The starting design was a nanobody modelled against a DUF424 domain-containing protein from the TACK group, its loops and part of its framework lying across the target's strands and neighbouring helices.

Target sequence: MAGLALDDVWVKVHKQGKQVLVAICDADLLGKEIKHGDVTIRITERFYGGFLTDIEEALRLMEEATSANLIGTKIVEAAVKRGFIHREAVVEIASIPHAMMVKV

Starting nanobody: EVQLVESGGGLVKPGGSLRLSCAASGFTFSDYYMAWFRQAPGKEREFVSAIIGDSATSYADSVKGRFTISRDNAKNSLYLQMNSLRAEDTAVYYCAAQLQDPDDPDDPFLNVWGQGTLVTVSS

A model of the two together, with the target as the first chain:
Amino acid sequence: MAGLALDDVWVKVHKQGKQVLVAICDADLLGKEIKHGDVTIRITERFYGGFLTDIEEALRLMEEATSANLIGTKIVEAAVKRGFIHREAVVEIASIPHAMMVKV
Amino acid sequence: EVQLVESGGGLVKPGGSLRLSCAASGFTFSDYYMAWFRQAPGKEREFVSAIIGDSATSYADSVKGRFTISRDNAKNSLYLQMNSLRAEDTAVYYCAAQLQDPDDPDDPFLNVWGQGTLVTVSS
Repeated sequence: MAGLALDDVWVKVHKQGKQVLVAICDADLLGKEIKHGDVTIRITERFYGGFLTDIEEALRLMEEATSANLIGTKIVEAAVKRGFIHREAVVEIASIPHAMMVKV
Repeated sequence: EVQLVESGGGLVKPGGSLRLSCAASGFTFSDYYMAWFRQAPGKEREFVSAIIGDSATSYADSVKGRFTISRDNAKNSLYLQMNSLRAEDTAVYYCAAQLQDPDDPDDPFLNVWGQGTLVTVSS
């Protein structure tokens, strides 16, 4: 993880027909497992491991997408502050927030 | 192959209860984010409730204390128990998930919506 900035995130863009899903995780989460009781969330390179960028670029990509899957305090809080995610839609696992955005 | 199908909607009087179901096929439930949304006539789609796994939940303030989200992995189903229903709960209710497709490793997540189930709360 050497050389990561505090506000770097991993972004992967998934396209299927007209659907564009942007998967975003905080940079330090890629490859980790998050456990809370019997729940295990795996933050996989296959789903999140596209390219590193900063939060502002990630939010720009999210704004253009048809859906997004976000995990991590930095990206989720930024998305909530910008109005892309309603705070009530955020679910926390082991104090790590996770949310999805879905447009029509 | 991956599908979400909602059921359990109907006509109910104020103060009544309904249980909505969302049956998944083409994948096995696990630790994926699943949610209920609703859309009333003439309004934008709004968040109702979300769950990760079987216990990490969130609710919109308008339904907190009245609605309960749950899942049953043995039945591959998501549920919304709706109690103390009000006229403003009238809407089409949608089940939603972002899921990994187990049959296509190069296409790891799908945006899946059900077709919706209508809930009408009226005298």

Every structure here, and every gain, loss or tie, was estimated by computation rather than measured. Numbering runs sequentially along each chain, without an antibody scheme, and replacements were always in the binder.

The binder's Tyr33 and Ile52 shared a patch around target Val91 and His98, while its Ser58 hydrogen-bonded to the backbone of target Glu88 and Val90. In CDR3, Gln98 hydrogen-bonded to target Asn69 and the Ala68 backbone and lay against target Met100, and binder Phe109 rested on target Phe47. Each variant was built on and compared with the best design so far, the reference.

With isoleucine in place of Gln98 and methionine in place of Phe109, predicted affinity was lower. Isoleucine cannot make glutamine's side-chain hydrogen bonds, and methionine offers target Phe47 no ring, but the variant could not be placed reliably enough to check either explanation.

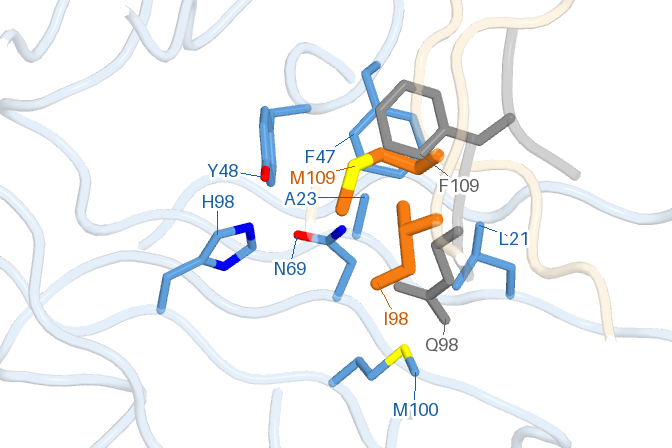
Isoleucine at 98 and methionine at 109 are overlaid on the earlier pose near target Phe47 and Asn69, with old side chains gray, new ones orange and target residues blue. Throughout, dashed lines are the polar contacts of just the one model drawn; the discussion ignores those that don't recur across predictions.

Glycine in place of Ser55 and arginine in place of Phe109 underperformed in silico. Ser55 had only grazed target Val39. A charge may have suited the surface at target Phe47 poorly, though the new pose was uncertain.

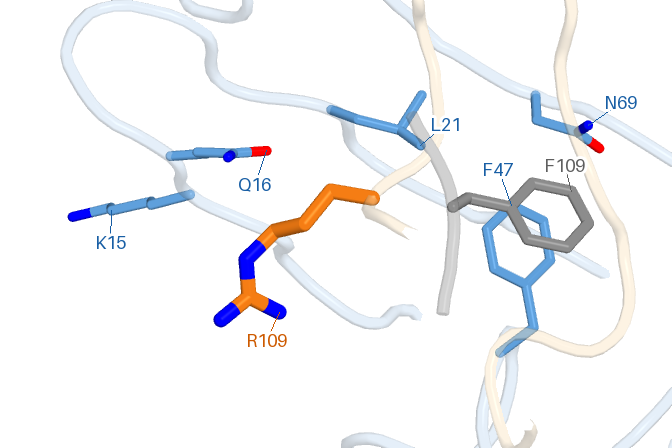
Arginine in place of Phe109 is shown near target Leu21 and Phe47.

Alanine in place of Tyr59, with tryptophan in place of Gln98, was predicted to weaken binding. Tyr59 had scarcely reached target Glu88. Tryptophan might have crowded target Asn69 and Met100, but no dependable structure emerged.

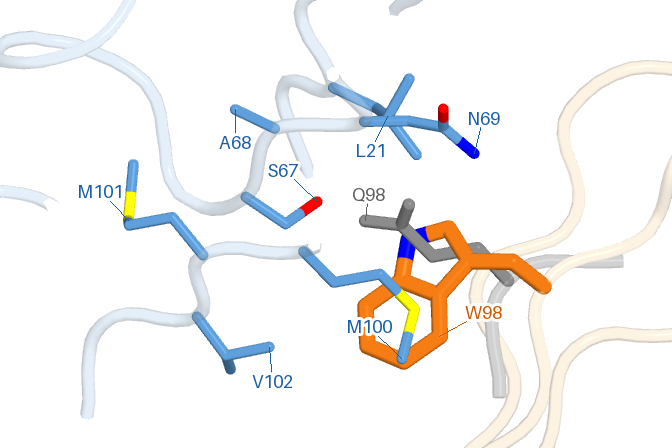
Tryptophan in place of Gln98 is shown near target Asn69 and Met100.

Phenylalanine in place of Pro102 and asparagine in place of Asp107 brought a predicted gain and became the reference. Position 102, previously without a steady partner, made a backbone hydrogen bond to target Arg46, and position 107 went from resting against target Gln16 to hydrogen-bonding with it. Together these bonds plausibly outweighed binder Ile52's lost contact with target Ile41.

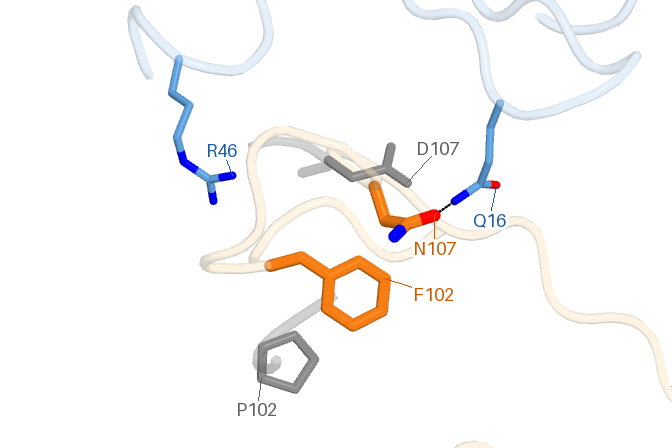
Phenylalanine at 102 and asparagine at 107 appear with target Arg46 and Gln16.

Phenylalanine in place of Tyr33 and valine in place of Gln98 gave a large predicted loss. They removed the polar groups that had bonded to the target's Ala89 backbone and Asn69. Without a trustworthy pose, the cause remained open.

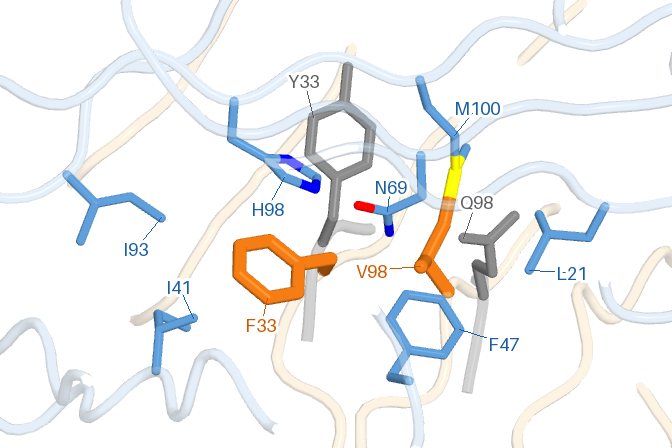
Phenylalanine at 33 and valine at 98 appear with target Asn69, His98 and Met100.

Threonine in place of Ile52, again with valine in place of Gln98, was predicted to bind far worse. Ile52 had lain against target Val91 and His98, which a smaller, polar residue might cover less well, but the new contacts were unresolved.

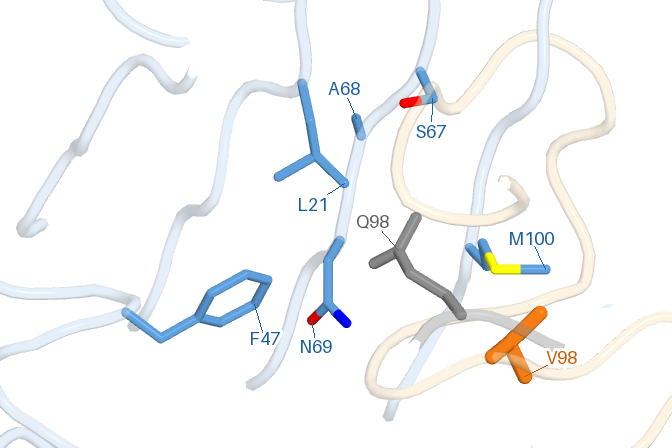
Valine in place of Gln98 is overlaid on the earlier pose near target Asn69 and Met100.

With tyrosine in place of Asp31, arginine in place of Ser58 and valine in place of Gln100, predicted affinity was much lower. The first two positions had hydrogen-bonded to the target backbone at Thr40 and Glu88 respectively, and the third had touched target Phe47. Arginine may have been too long for such close quarters, although no reliable pose showed this.

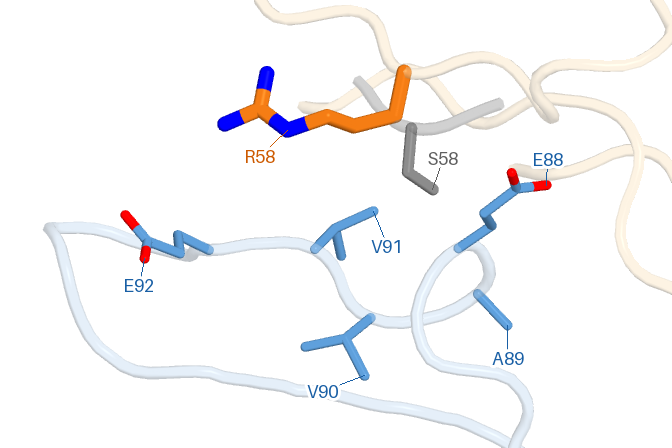
Arginine in place of Ser58 is shown beside target Glu88 through Glu92.

Glutamate in place of Asp54 and isoleucine in place of Thr57 left predicted affinity about level, and neither was kept. Position 54 still held a negative charge near target Asp38, and position 57 still only brushed target Val91.

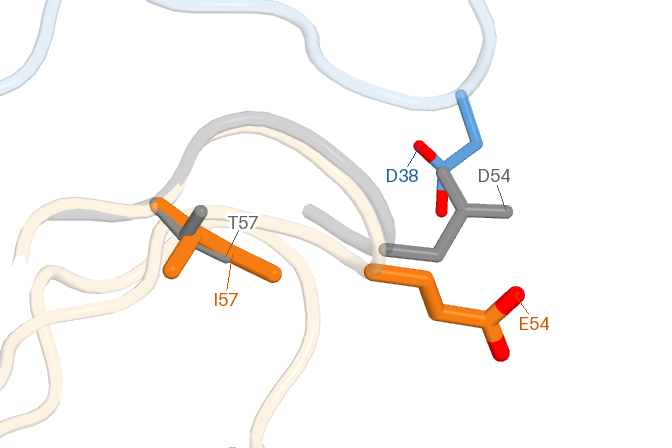
Glutamate at 54 and isoleucine at 57 appear with target Asp38.

Valine in place of Asp54 and asparagine in place of Gln100 outperformed the reference in silico, and both were carried forward. Valine hardly touched target Val39 but, unlike glutamate, removed the like charge near target Asp38. Asparagine preserved the contact with target Phe47. Relief of repulsion was a reasonable inference, though neither replacement was tested alone.

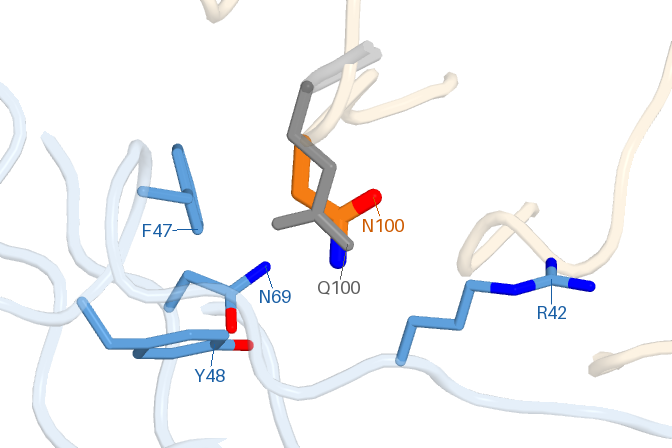
Asparagine in place of Gln100 is shown near target Phe47 and Tyr48.

Alanine in place of Tyr59 and glutamine in place of Asp104 produced a predicted loss. Position 59 remained marginal, but position 104 gave up its backbone hydrogen bond to target Arg46, and binder Asp31 let go of target Thr40. Those missing bonds may have been the cost.

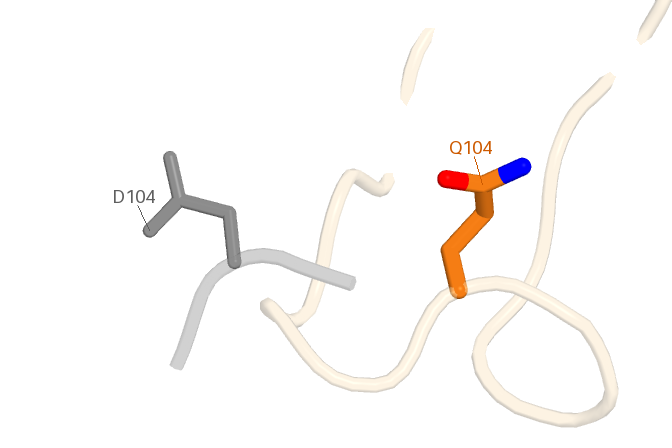
Glutamine in place of Asp104 is shown with the old binder overlaid on the new pose and no target residue close enough to draw.

Isoleucine in place of Gln98 and methionine in place of Asn100 were predicted to weaken binding greatly. Isoleucine touched target Met100 and Val102 but made no bond to target Asn69, while methionine only skimmed target Phe47. Binder Asp31 also disengaged, and new aromatic contacts elsewhere apparently did not compensate.

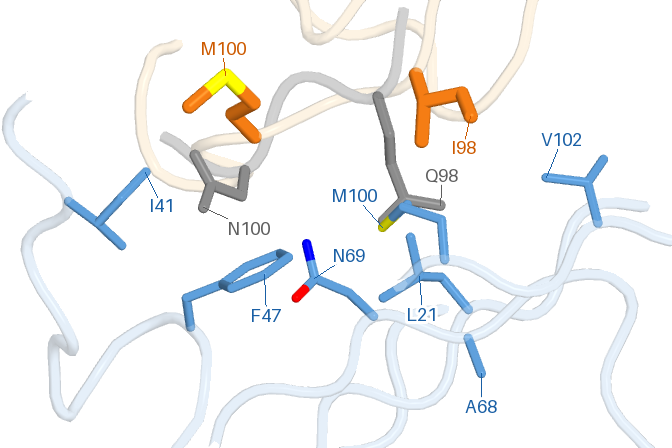
Isoleucine at 98 and methionine at 100 appear with target Phe47, Asn69 and Met100.

Leucine in place of both Ile52 and Asp104 underperformed by a wide margin in silico. Leu52 kept target Ile93 but traded target Val91 and His98 for Ile41, suggesting that side-chain shape mattered here. Leu104 lost the backbone bond to target Arg46 and found no steady substitute.

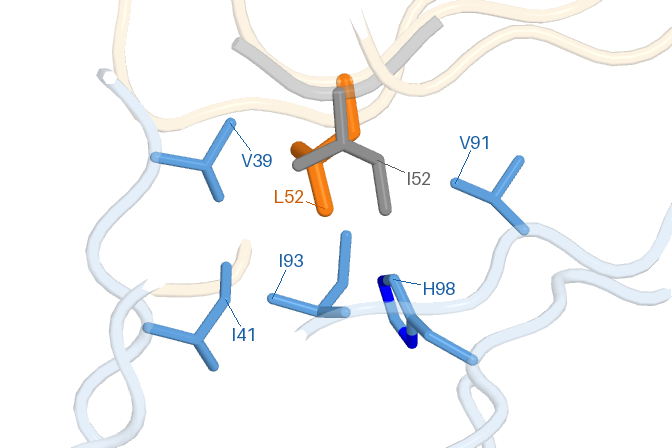
Leucine in place of Ile52 is shown among target Ile41, Val91, Ile93 and His98.

For valine in place of Gln98 with aspartate in place of Phe102, the predicted loss was large. Valine retained only target Met100. Despite its complementary charge, aspartate barely reached target Arg46, whose bonds to the binder backbone at both 102 and 104 disappeared.

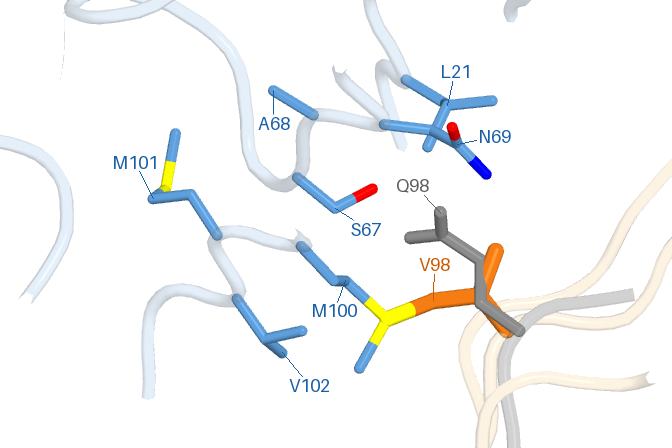
Valine in place of Gln98 is shown near target Leu21, Asn69 and Met100.

Serine in place of Thr57, with proline in place of both Leu99 and Phe109, was predicted to bind better and became the reference. Leu99 had lacked a steady contact, whereas Pro99 settled against target Leu21 and Phe47 and made a backbone hydrogen bond to target Asn69. It thus took over part of the surface vacated by Phe109, perhaps helped by proline's stiffening of the loop. Position 57 stayed peripheral, and binder Asp31 lost its contacts, so those were evidently dispensable in this setting.

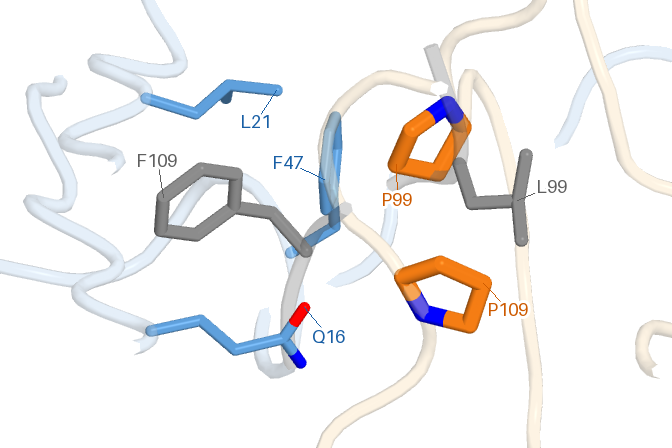
Prolines at 99 and 109 appear with target Gln16, Leu21 and Phe47, the old binder overlaid on the new pose.

Valine in place of Gln98 and glutamine in place of Asn100 sharply lowered predicted affinity. Valine kept target Met100 but lost target Leu21 and the bonds to Ala68 and Asn69, while position 100 stayed loosely engaged. Binder Ile52, Ser58 and Pro108 each shed a contact too, so the cost may have been spread across the interface.

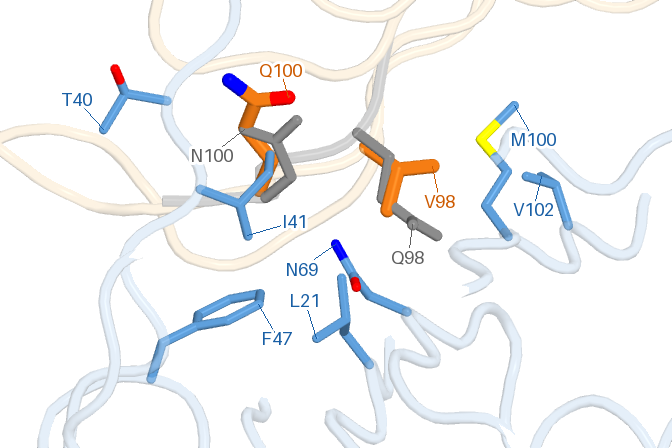
Valine at 98 and glutamine at 100 appear with target Phe47, Asn69 and Met100.

Tryptophan in place of Ser58 and tyrosine in place of Pro99 were predicted to bind much worse. Tryptophan still met target Val91, but binder Ile52 lost target Val91 and His98. Tyrosine merely grazed target Phe47, surrendering proline's packing and backbone bond. Both sites may have lacked room for large rings.

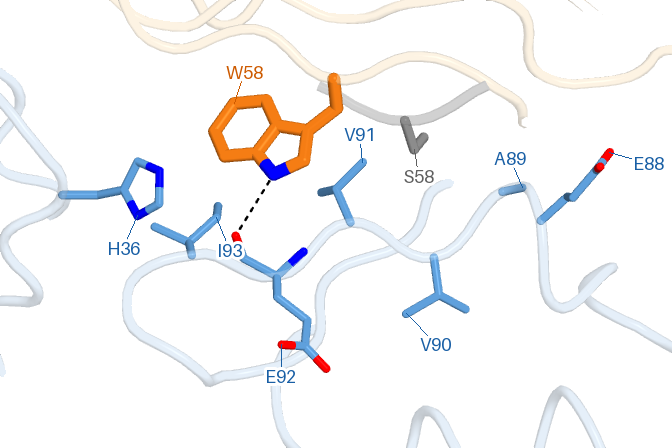
Tryptophan in place of Ser58 is shown near target Glu88, Val91 and Ile93.

Glycine in place of Ser55 and valine in place of Gln98 were predicted to strengthen binding, and both were kept. Valine gave up glutamine's hydrogen bonds but lay against target Ser67 and Met100, while binder Ala35 and Phe37 gained contacts with target Met100 and Val102 respectively. Glycine only brushed target His36. Both replacements had appeared in losing variants, and the local contacts did not fully explain the reversal. Perhaps together they let this nanobody seat itself differently.

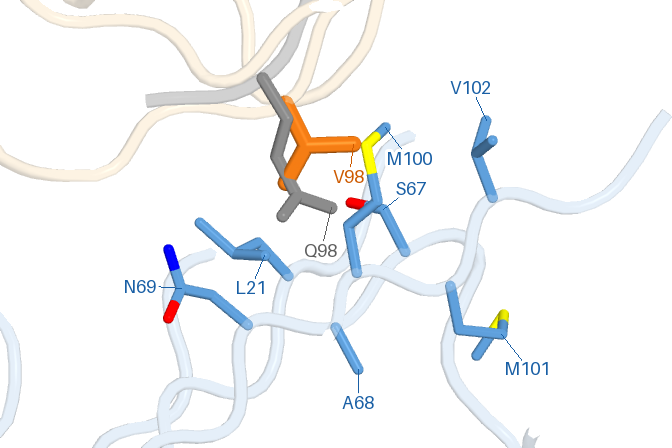
Valine in place of Gln98 is shown near target Ser67, Met100 and Val102.

That variant was the best overall, with a confidently modelled interface and far higher predicted affinity than the start. It carried Val54, Gly55, Ser57, Val98, Pro99, Asn100, Phe102, Asn107 and Pro109.

Final nanobody: EVQLVESGGGLVKPGGSLRLSCAASGFTFSDYYMAWFRQAPGKEREFVSAIIGVGASSYADSVKGRFTISRDNAKNSLYLQMNSLRAEDTAVYYCAAVPNDFDDPDNPPLNVWGQGTLVTVSS

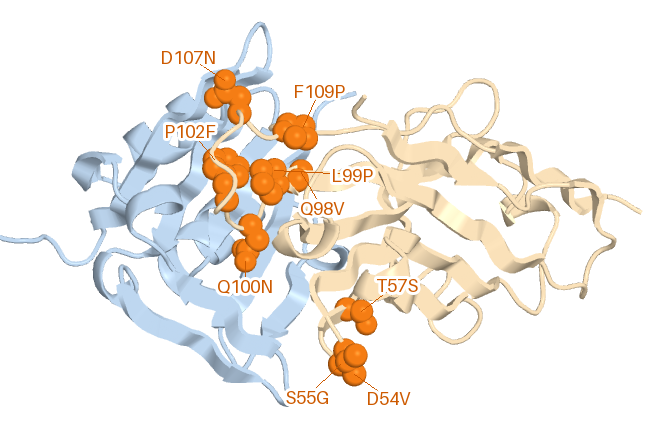
The final complex shows the target in pale blue, the binder in pale orange and the side chains changed from the start as orange spheres.

Taken together, the predictions favored close, mostly nonpolar packing: binder Tyr33 and Ile52 over target Val91, Ile93, His98 and Met100, a compact proline at binder 99 against target Leu21 and Phe47, and binder Leu110 and Trp113 on the target stretches around Gln19 and Val102. Polar contacts surrounded this core. The binder's small Ser58 bonded to the target's Glu88 and Ala89 backbone, its Asn107 met target Gln16, and its Phe102 backbone and acidic Asp101 and Asp103 engaged target Arg46.

The predictions also favored an uncharged residue at binder 54, near target Asp38. At binder 98 they favored hydrogen-bonding glutamine in most settings, and valine only alongside Gly55. Judging from combined replacements, the things to avoid were bulky residues at binder 58, 98 and 99, leucine or threonine at 52, and changes that loosened CDR3 from target Arg46.